A histidine, able both to hydrogen bond and to lie flat against a ring, sat just beyond a short loop in the largely helical site studied here. The target was an S-adenosyl-L-methionine-dependent methyltransferase from Apiospora kogelbergensis, possibly one domain of it, and the binder was an antibody Fv. All structures and effects on binding came from computer prediction, and none was measured.

Target sequence: MASSNDTPRIVELAAQISVSVNEMQKRLSDQGMPSPTFGEDSPQSFPIDLHSLRFQILDATAELNEVLSSRRSGA

Starting design: VH: EVQLVESGAEVKKPGSSVKVSCKASGGSISDYYWTWVRQAPGQGLEWVGGFDGDYGTPNYAQKFQGRVTITADESTSTAYMELTSLTSEDTAVYYCARLSYTPSESRGPWGQGTLVTVSS VL: DIQLTQSPSSLSASVGDRVTITCQASQDVYFFLNWYQQKPGKAPNLLIYDANRLQTGVPSRFRGSGSGTDFTFTISSLQPEDIATYYCQQLFNTPWTFGQGTRLEIK

The predicted pose of the binder on its target:
């Protein structure tokens, strides 16, 4: 769910990640594919119908990590 | 910066086939999603299909199912879209685009487009 | 297939005007919606992704909002170089369909 302009960005990111992960897991299960892990049976690649989900998750987690681990001057 | 360069314009007769290429200046085929979008003269954009370079099943819009094949050649970093049984309704500019799994890379460049003209 | 309907199909506005274009999806696409600008003879250029995220290098006068089925694209102060056709695209379900486009002209 997209946030209003009153919602803090980190909260918006968390909500978007949750939507994307839940939908990804649903589609993987529907296609009989395993959930991604660091194990040997993890998917080697993702079908194109999962691309937007995967990309959004990676982009959002990168932004979240950047915001929480960066030092700010003057702020 | 990665560039996608498409093959040159083609003139085809009805009933024939066309194969458009899309060569990337860097990166492996297997590291990316590849998509194709077309645009008939004076018309809007239409998604044709795509594939995951890591051996994912190609996905095609239902309208093109049975007539389109999207493939890749890892050795030349080139993706291909072949469309068969051409009609005048297939006259369009065909764009390729590439999307990265890696967040640090720019969101997918588009190729310059390939004009395919189908006329008798 | 998920259908996207843009409104209006065309419009004319003056430099400095606020321009609003809407995109309505036939099904919930959550936030998986992009906005593109296309000038004649050129490939589409991504402006907004994930409904409200500005692509790097895109001027801040461009803004996207909305979620679910109802989305809005806004140019806060129209510039002469914004003459183009604008498209929305959903990326929730394949086929990743586009809206029919909105042609924007300067009065």
């Amino acid at each position: 769910m997209a946030s209003s302009n009153d919602t803090p960005r980190i909260v918006e990111l968390a909500a978007q990640i949750s939507v994307s992960v839940n939908e990804m897991q649903k589609r993987l299960s529907d296609q009989g594919m395993p959930s991604p892990t660091f194990g040997e049976d993890s998917p080697q690649s993702f079908p194109i119908d999962l691309h937007s989900l995967r990309f959004q998750i990676l982009d959002a987690t990168a932004e979240l990590n950047e915001v929480l681990s960066s030092r700010r001057s003057g702020a | 910066e990665v560039q996608l360069v498409e093959s040159g314009a083609e003139v085809k007769k009805p009933g024939s086939s066309v194969k458009v290429s899309c060569k990337a200046s860097g990166g492996s085929i297997s590291d990316y999603y590849w998509t194709w979008v077309r645009q008939a003269p004076g018309q809007g954009l239409e998604w044709v299909g795509g594939f995951d370079g890591d051996y994912g099943t190609p996905n095609y819009a239902q309208k093109f199912q049975g007539r389109v094949t999207i493939t890749a050649d890892e050795s030349t970093s080139t993706a291909y879209m072949e469309l068969t049984s051409l009609t005048s309704e297939d006259t369009a500019v065909y764009y390729c685009a590439r999307l990265s799994y890696t967040p640090s890379e720019s969101r997918g460049p588009w190729g310059q487009g390939t004009l395919v003209t189908v006329s008798s | 297939d998920i259908q996207l309907t843009q409104s209006p199909s065309s419009l004319s506005a003056s430099v400095g005007d606020r321009v609003t274009i809407t995109c309505q999806a036939s099904q919930d696409v959550y936030f998986f919606l992009n906005w593109y600008q296309q000038k004649p003879g050129k490939a589409p250029n991504l402006l907004i992704y994930d409904a409200n995220r500005l692509q790097t290098g895109v001027p801040s006068r461009f803004r996207g909002s909305g979620s679910g089925t109802d989305f809005t694209f806004t140019i806060s102060s129209l510039q002469p170089e914004d003459i183009a056709t604008y498209y929305c695209q959903q990326l929730f379900n394949t086929p990743w369909t586009f809206g029919q486009g909105t042609r924007l002209e300067i009065k």

Numbering ran sequentially along each chain, and residues given without a heavy-chain or light-chain label belong to the target. Each variant was compared with the template, the best design up to that point, beginning with the starting design.

Light-chain Y30L+F92R+W96Q was computed to be strongly unfavorable. The leucine in CDR-L1 still touched target V19. In CDR-L3, the arginine formed a salt bridge with E23 but lay near the like-charged R27, while the glutamine gave up the tryptophan's contacts with I48 and H51. The whole pose shifted, and no single mutation could be blamed.

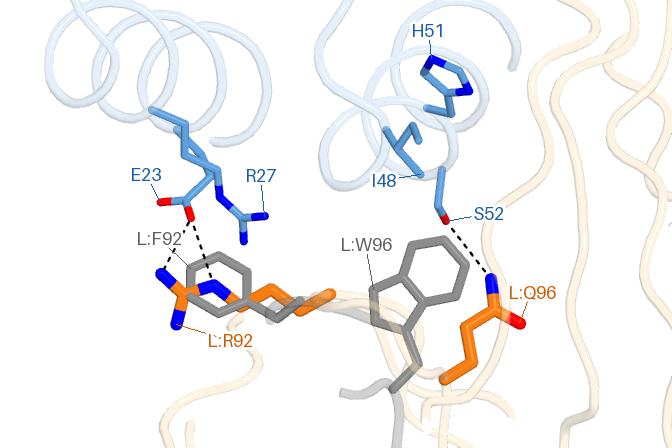
Light-chain F92R and W96Q near target E23, R27, I48, H51 and S52, with old side chains in gray, new ones in orange and target residues in blue. Only one of the repeated predictions is pictured each time, with dashes for its possible hydrogen bonds; a bond that most other predictions lack is treated as absent in the text.

Light-chain D50E, in CDR-L2, was predicted to be harmless, with no clear benefit. The longer side chain reached target Q56 but kept a negative charge beside D59, and heavy-chain R107 lost its salt bridge to that aspartate.

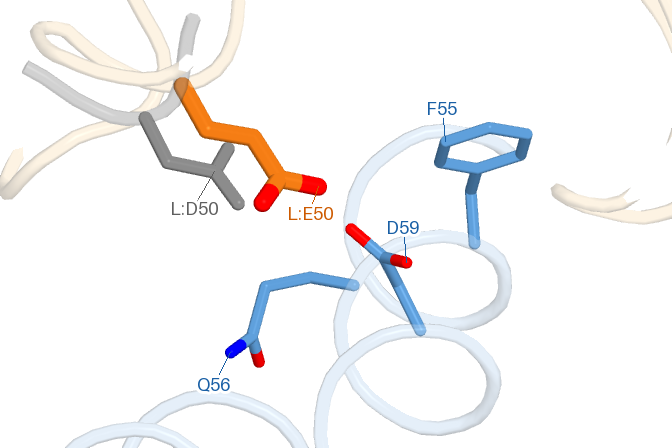
Light-chain D50E with target F55, Q56 and D59.

Heavy-chain L99D, in CDR-H3, gave a predicted gain. The leucine had only rested against target H51, whereas the aspartate also hydrogen bonded to it. A polar partner for the imidazole probably outweighed the loss of the salt bridge between heavy-chain R107 and D59. This variant became the template.

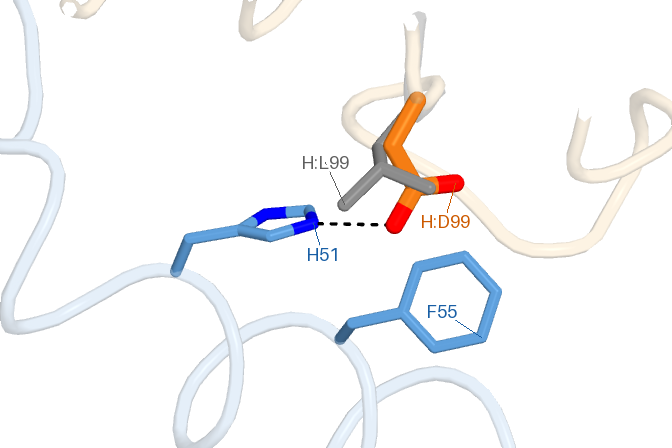
Heavy-chain L99D with target H51 and F55.

Heavy-chain D54Q, in CDR-H2, ranked lower. Both side chains lay against S45 in the target's loop, and new contacts with R54 and F55 appeared elsewhere, so the contacts did not explain the drop.

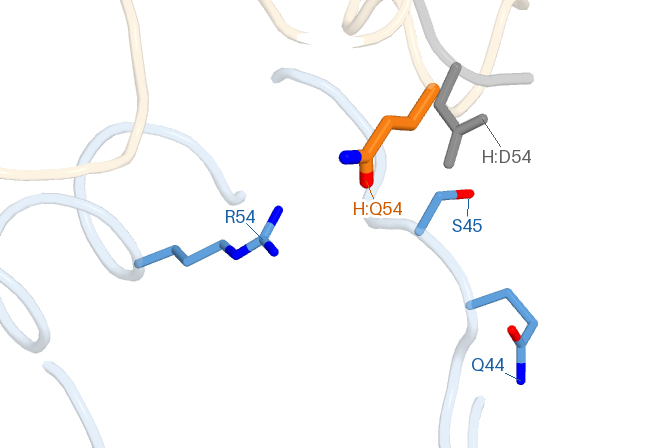
Heavy-chain D54Q with target Q44, S45 and R54.

Heavy-chain Y101S was a predicted loss. The CDR-H3 tyrosine had made a backbone hydrogen bond with target R54, but the serine only grazed R54, F55 and L58. It was probably too small to hold the loop against this helix.

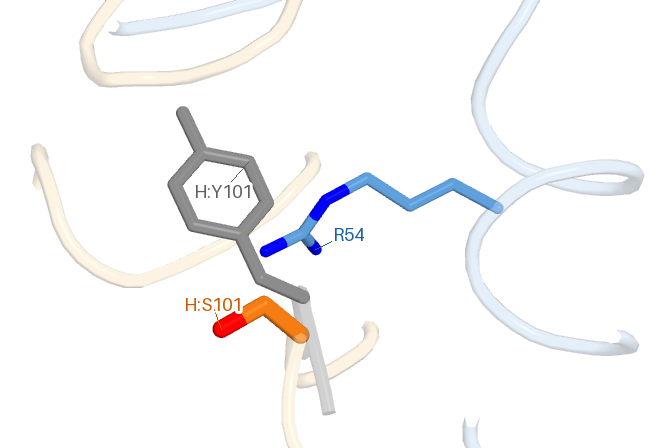
Heavy-chain Y101S with target R54.

Heavy-chain G50I+D52R with light-chain R53Q ranked level with the template. In CDR-H2, the isoleucine settled against target I48, while the arginine lost the aspartate's hydrogen bond to the F46 backbone. The CDR-L2 glutamine traded salt bridges with D59 and E63 for a hydrogen bond to R9, removing a like-charge pairing there. Gains and losses may have cancelled, and the template stayed.

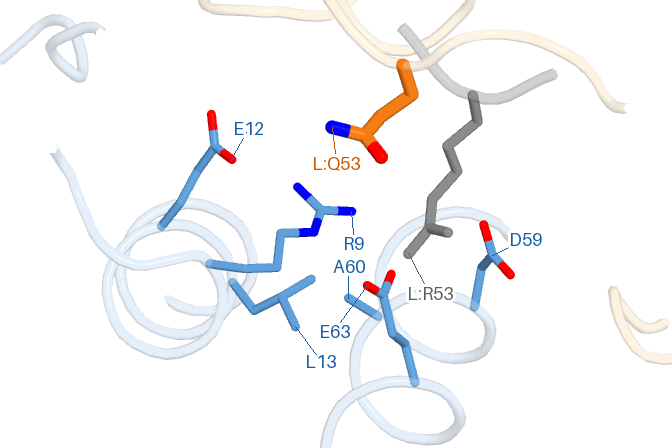
Light-chain R53Q with target residues including R9, D59 and E63.

Light-chain W96S was computed to be unfavorable. The tryptophan had covered target I48 and H51, and the serine made no lasting contact. Heavy-chain D99 also lost its hydrogen bond to H51, suggesting that the indole helped organize the surroundings of the histidine.

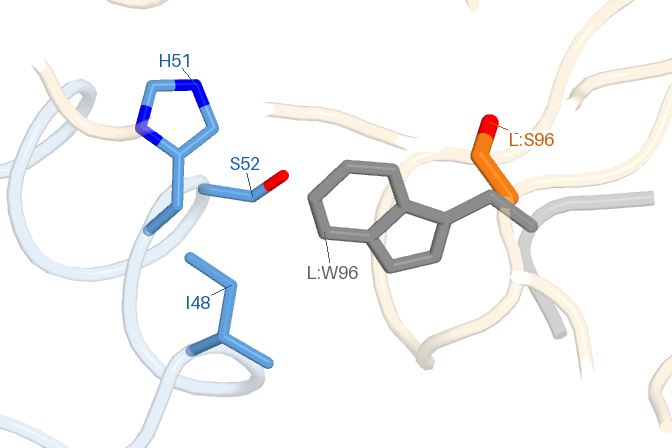
Light-chain W96S with target I48, H51 and S52.

Heavy-chain F51V with light-chain R53Y+F92L ranked far lower. The CDR-H2 valine, like the phenylalanine before it, hardly met target I48. The tyrosine hydrogen bonded to R9 and Q16 at the cost of the salt bridges to D59 and E63. The leucine kept the backbone hydrogen bond to R27 but no longer lay against E23. Any of these could have contributed.

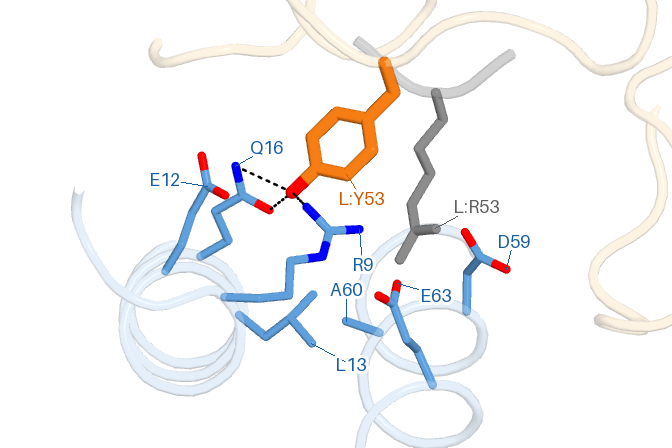
Light-chain R53Y with target residues including R9, Q16, D59 and E63.

Light-chain W96F brought a large predicted loss. The smaller ring only brushed target I48 and S52 and no longer covered H51. Aromatic character alone seemed insufficient without the reach of the indole, although the contacts did not show why phenylalanine fared worse than serine.

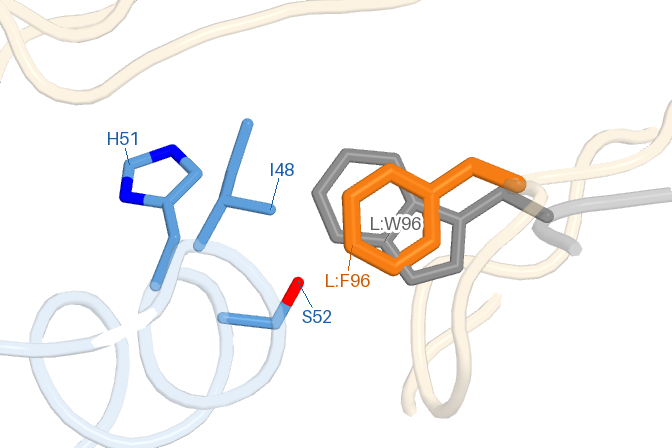
Light-chain W96F with target I48, H51 and S52.

Light-chain F92Q was predicted to be very harmful. The phenylalanine had lain along target E23 while its backbone hydrogen bonded to R27. With glutamine, the complex could not be placed reliably, so there were no new contacts to interpret. The ring may have helped seat this edge of the interface.

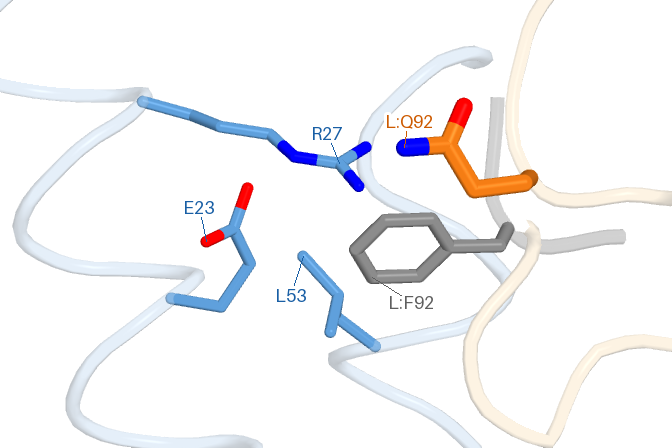
Light-chain F92Q with target E23, R27 and L53.

Heavy-chain N59I, in CDR-H2, was computed to be favorable. The asparagine had touched target I48, and the isoleucine kept that contact and extended it to D49. A branched hydrocarbon was plausibly a better neighbor for I48 than a polar amide. The mutation joined heavy-chain L99D in the template.

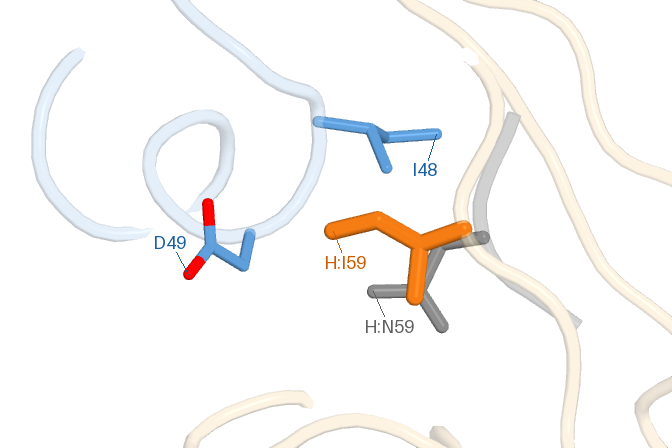
Heavy-chain N59I with target I48 and D49.

Heavy-chain D54Q, made on this new template, ranked lower. The glutamine again touched target S45 without adding a bond. Elsewhere, heavy-chain Y101 lost its backbone hydrogen bond with R54 and light-chain R53 fitted less closely against D59, so the cost may have been indirect.

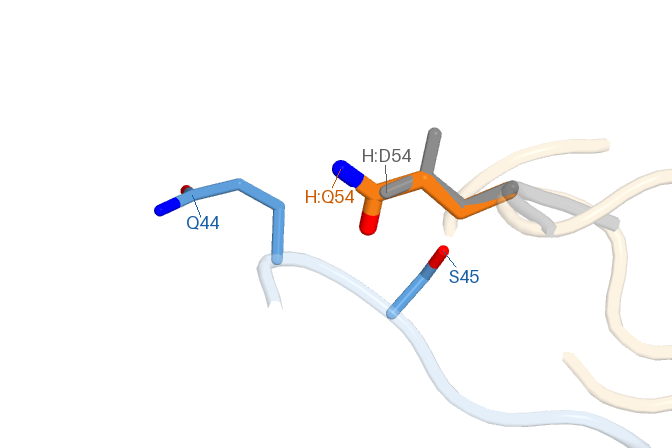
Heavy-chain D54Q with target Q44 and S45.

Heavy-chain Y33S+D54Q with light-chain L91T ranked higher. The CDR-H1 serine kept the tyrosine's contacts with target I48 and H51 and added a hydrogen bond to the histidine. The glutamine now bonded to the Q44 backbone, and the CDR-L3 threonine supplemented a backbone hydrogen bond to S52 with one from its side chain. Heavy-chain Y101 also came to bond with H51, perhaps using space freed by the serine. Heavy-chain D54Q had been unfavorable alone, so it either depended on its companions or was offset by them. All three mutations entered the template, with the credit shared.

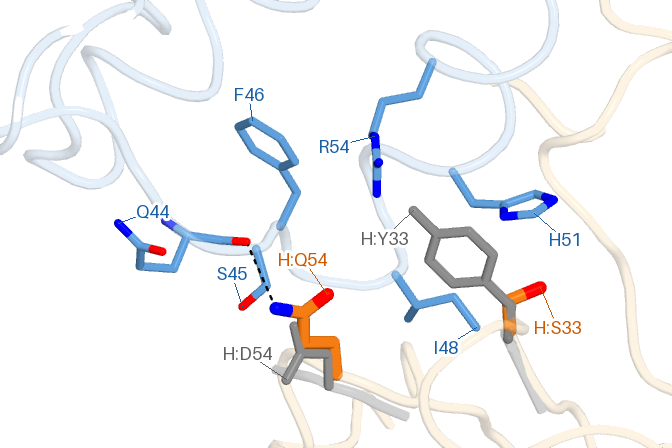
Heavy-chain Y33S and D54Q with target residues including Q44, S45, I48 and H51.

Heavy-chain G50D+S100G with light-chain F92W was computed to be strongly unfavorable. The aspartate put a charge against the nonpolar target I48, and the glycine may have loosened CDR-H3 at a position that made little contact. The tryptophan kept the interactions with E23 and R27 and reached L53. Heavy-chain S33 lost its contact with I48 and its bond to H51, but the cause could not be isolated.

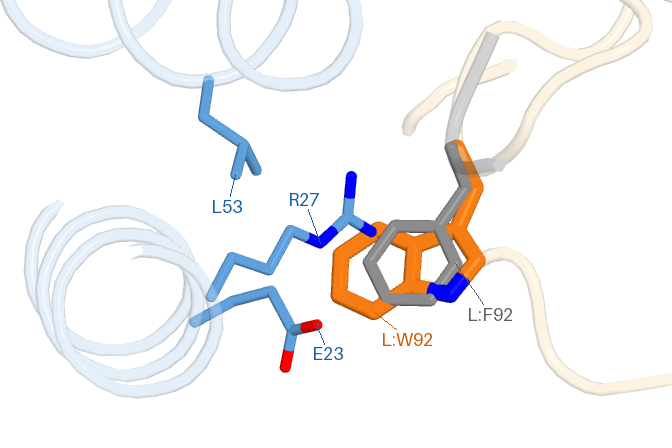
Light-chain F92W with target E23, R27 and L53.

Heavy-chain F51D was a predicted loss. Neither side chain did more than skim target I48, yet heavy-chain S33, Q54 and Y55 lost contacts with I48, S45 and P47, respectively. The phenylalanine probably supported the shape of CDR-H2 in a way that a small charged residue could not.

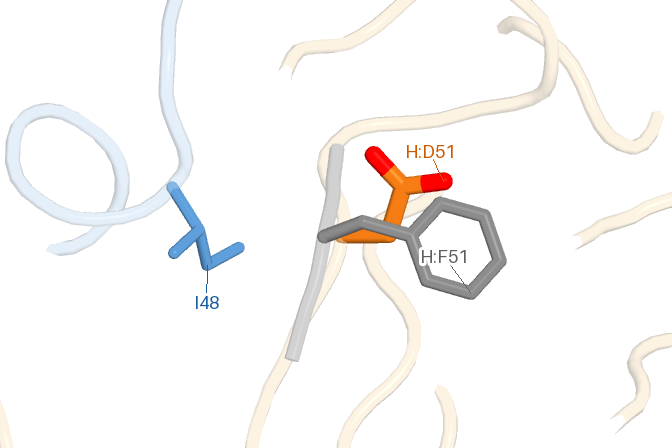
Heavy-chain F51D with target I48.

Heavy-chain Y101L was predicted to be harmless but was not carried forward. The leucine gave up the hydrogen bond to target H51, as did heavy-chain S33, but it stayed against H51 and R54 and spread onto F55 and L58. Together with the earlier serine variant, this suggested that bulk mattered more here than the hydroxyl.

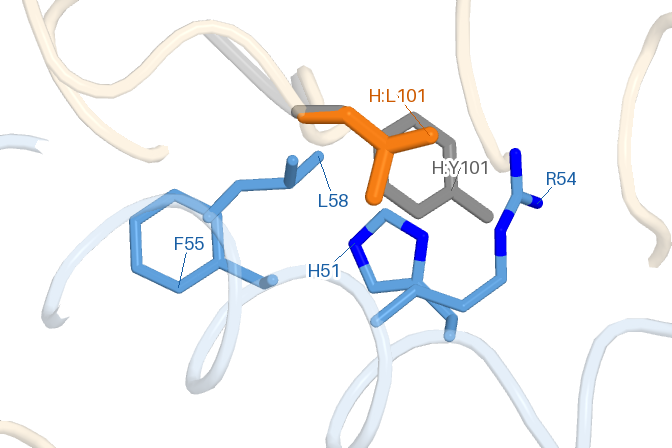
Heavy-chain Y101L with target H51, R54, F55 and L58.

Light-chain D50F left the ranking essentially unchanged. The ring removed the negative charge beside target D59 and lay against F55 and Q56. Since glutamate had also made little difference, the position appeared tolerant, and the template kept its aspartate.

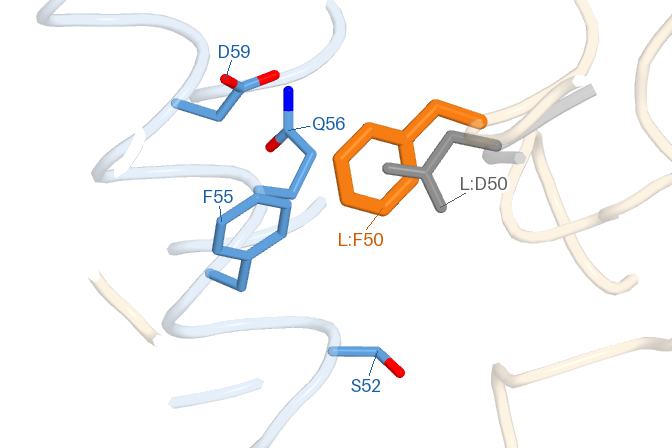
Light-chain D50F with target S52, F55, Q56 and D59.

Heavy-chain I59E with light-chain Y49S+T94R ranked lower. The glutamate hydrogen bonded to the backbone of target I48 and D49 but brought its charge close to that of D49. The framework serine lost the tyrosine's contact with F55, while the CDR-L3 arginine formed a salt bridge with D49. Heavy-chain D99 also lost its bond to H51. The new polar interactions apparently did not repay these combined costs.

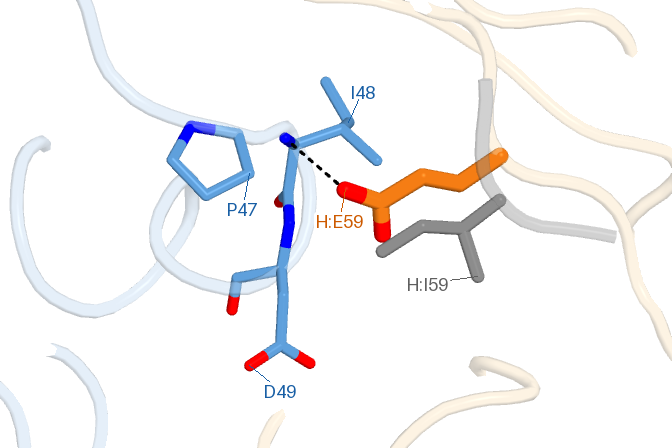
Heavy-chain I59E with target P47, I48 and D49.

The best design carried heavy-chain Y33S+D54Q+N59I+L99D and light-chain L91T. It ranked far higher than the starting design, and its interface was predicted with confidence.

Final design: VH: EVQLVESGAEVKKPGSSVKVSCKASGGSISDYSWTWVRQAPGQGLEWVGGFDGQYGTPIYAQKFQGRVTITADESTSTAYMELTSLTSEDTAVYYCARDSYTPSESRGPWGQGTLVTVSS VL: DIQLTQSPSSLSASVGDRVTITCQASQDVYFFLNWYQQKPGKAPNLLIYDANRLQTGVPSRFRGSGSGTDFTFTISSLQPEDIATYYCQQTFNTPWTFGQGTRLEIK

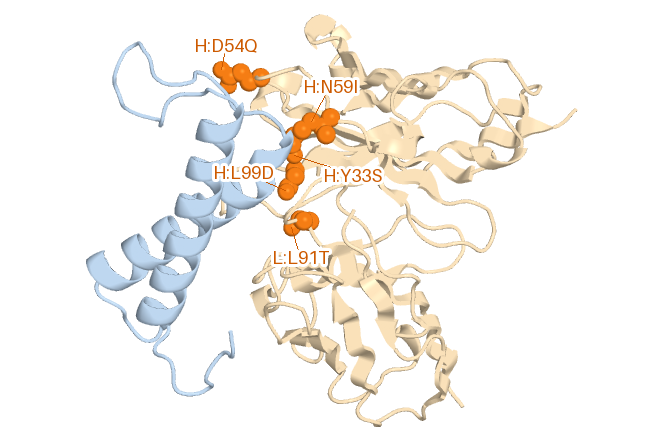
The whole final complex, with the target in pale blue, the binder in pale orange and side chains that differ from the start as orange spheres.

The predictions favored an interface built around target H51 and I48. The histidine was best served by a hydrogen-bonding aspartate at heavy-chain 99 and a bulky tyrosine or leucine at heavy-chain 101. The isoleucine suited a branched nonpolar residue at heavy-chain 59, and tryptophan at light-chain 96 spanned both. Serine at heavy-chain 33, glutamine at heavy-chain 54 and threonine at light-chain 91 added hydrogen bonds to H51, Q44 and S52, but were supported only as a set. Phenylalanine was preferred at light-chain 92, beside E23 and R27, and at heavy-chain 51, where its role seemed structural.

The predictions argued against shrinking light-chain W96, replacing light-chain F92, reducing heavy-chain 101 to serine, making heavy-chain D54Q alone or putting aspartate at heavy-chain 51. Variants that added acidic residues near I48 and D49 also ranked lower, though other mutations accompanied some of them. Changes at light-chain 50, near D59, offered little, and extra salt bridges did not rescue variants that gave up close-fitting aromatic contacts.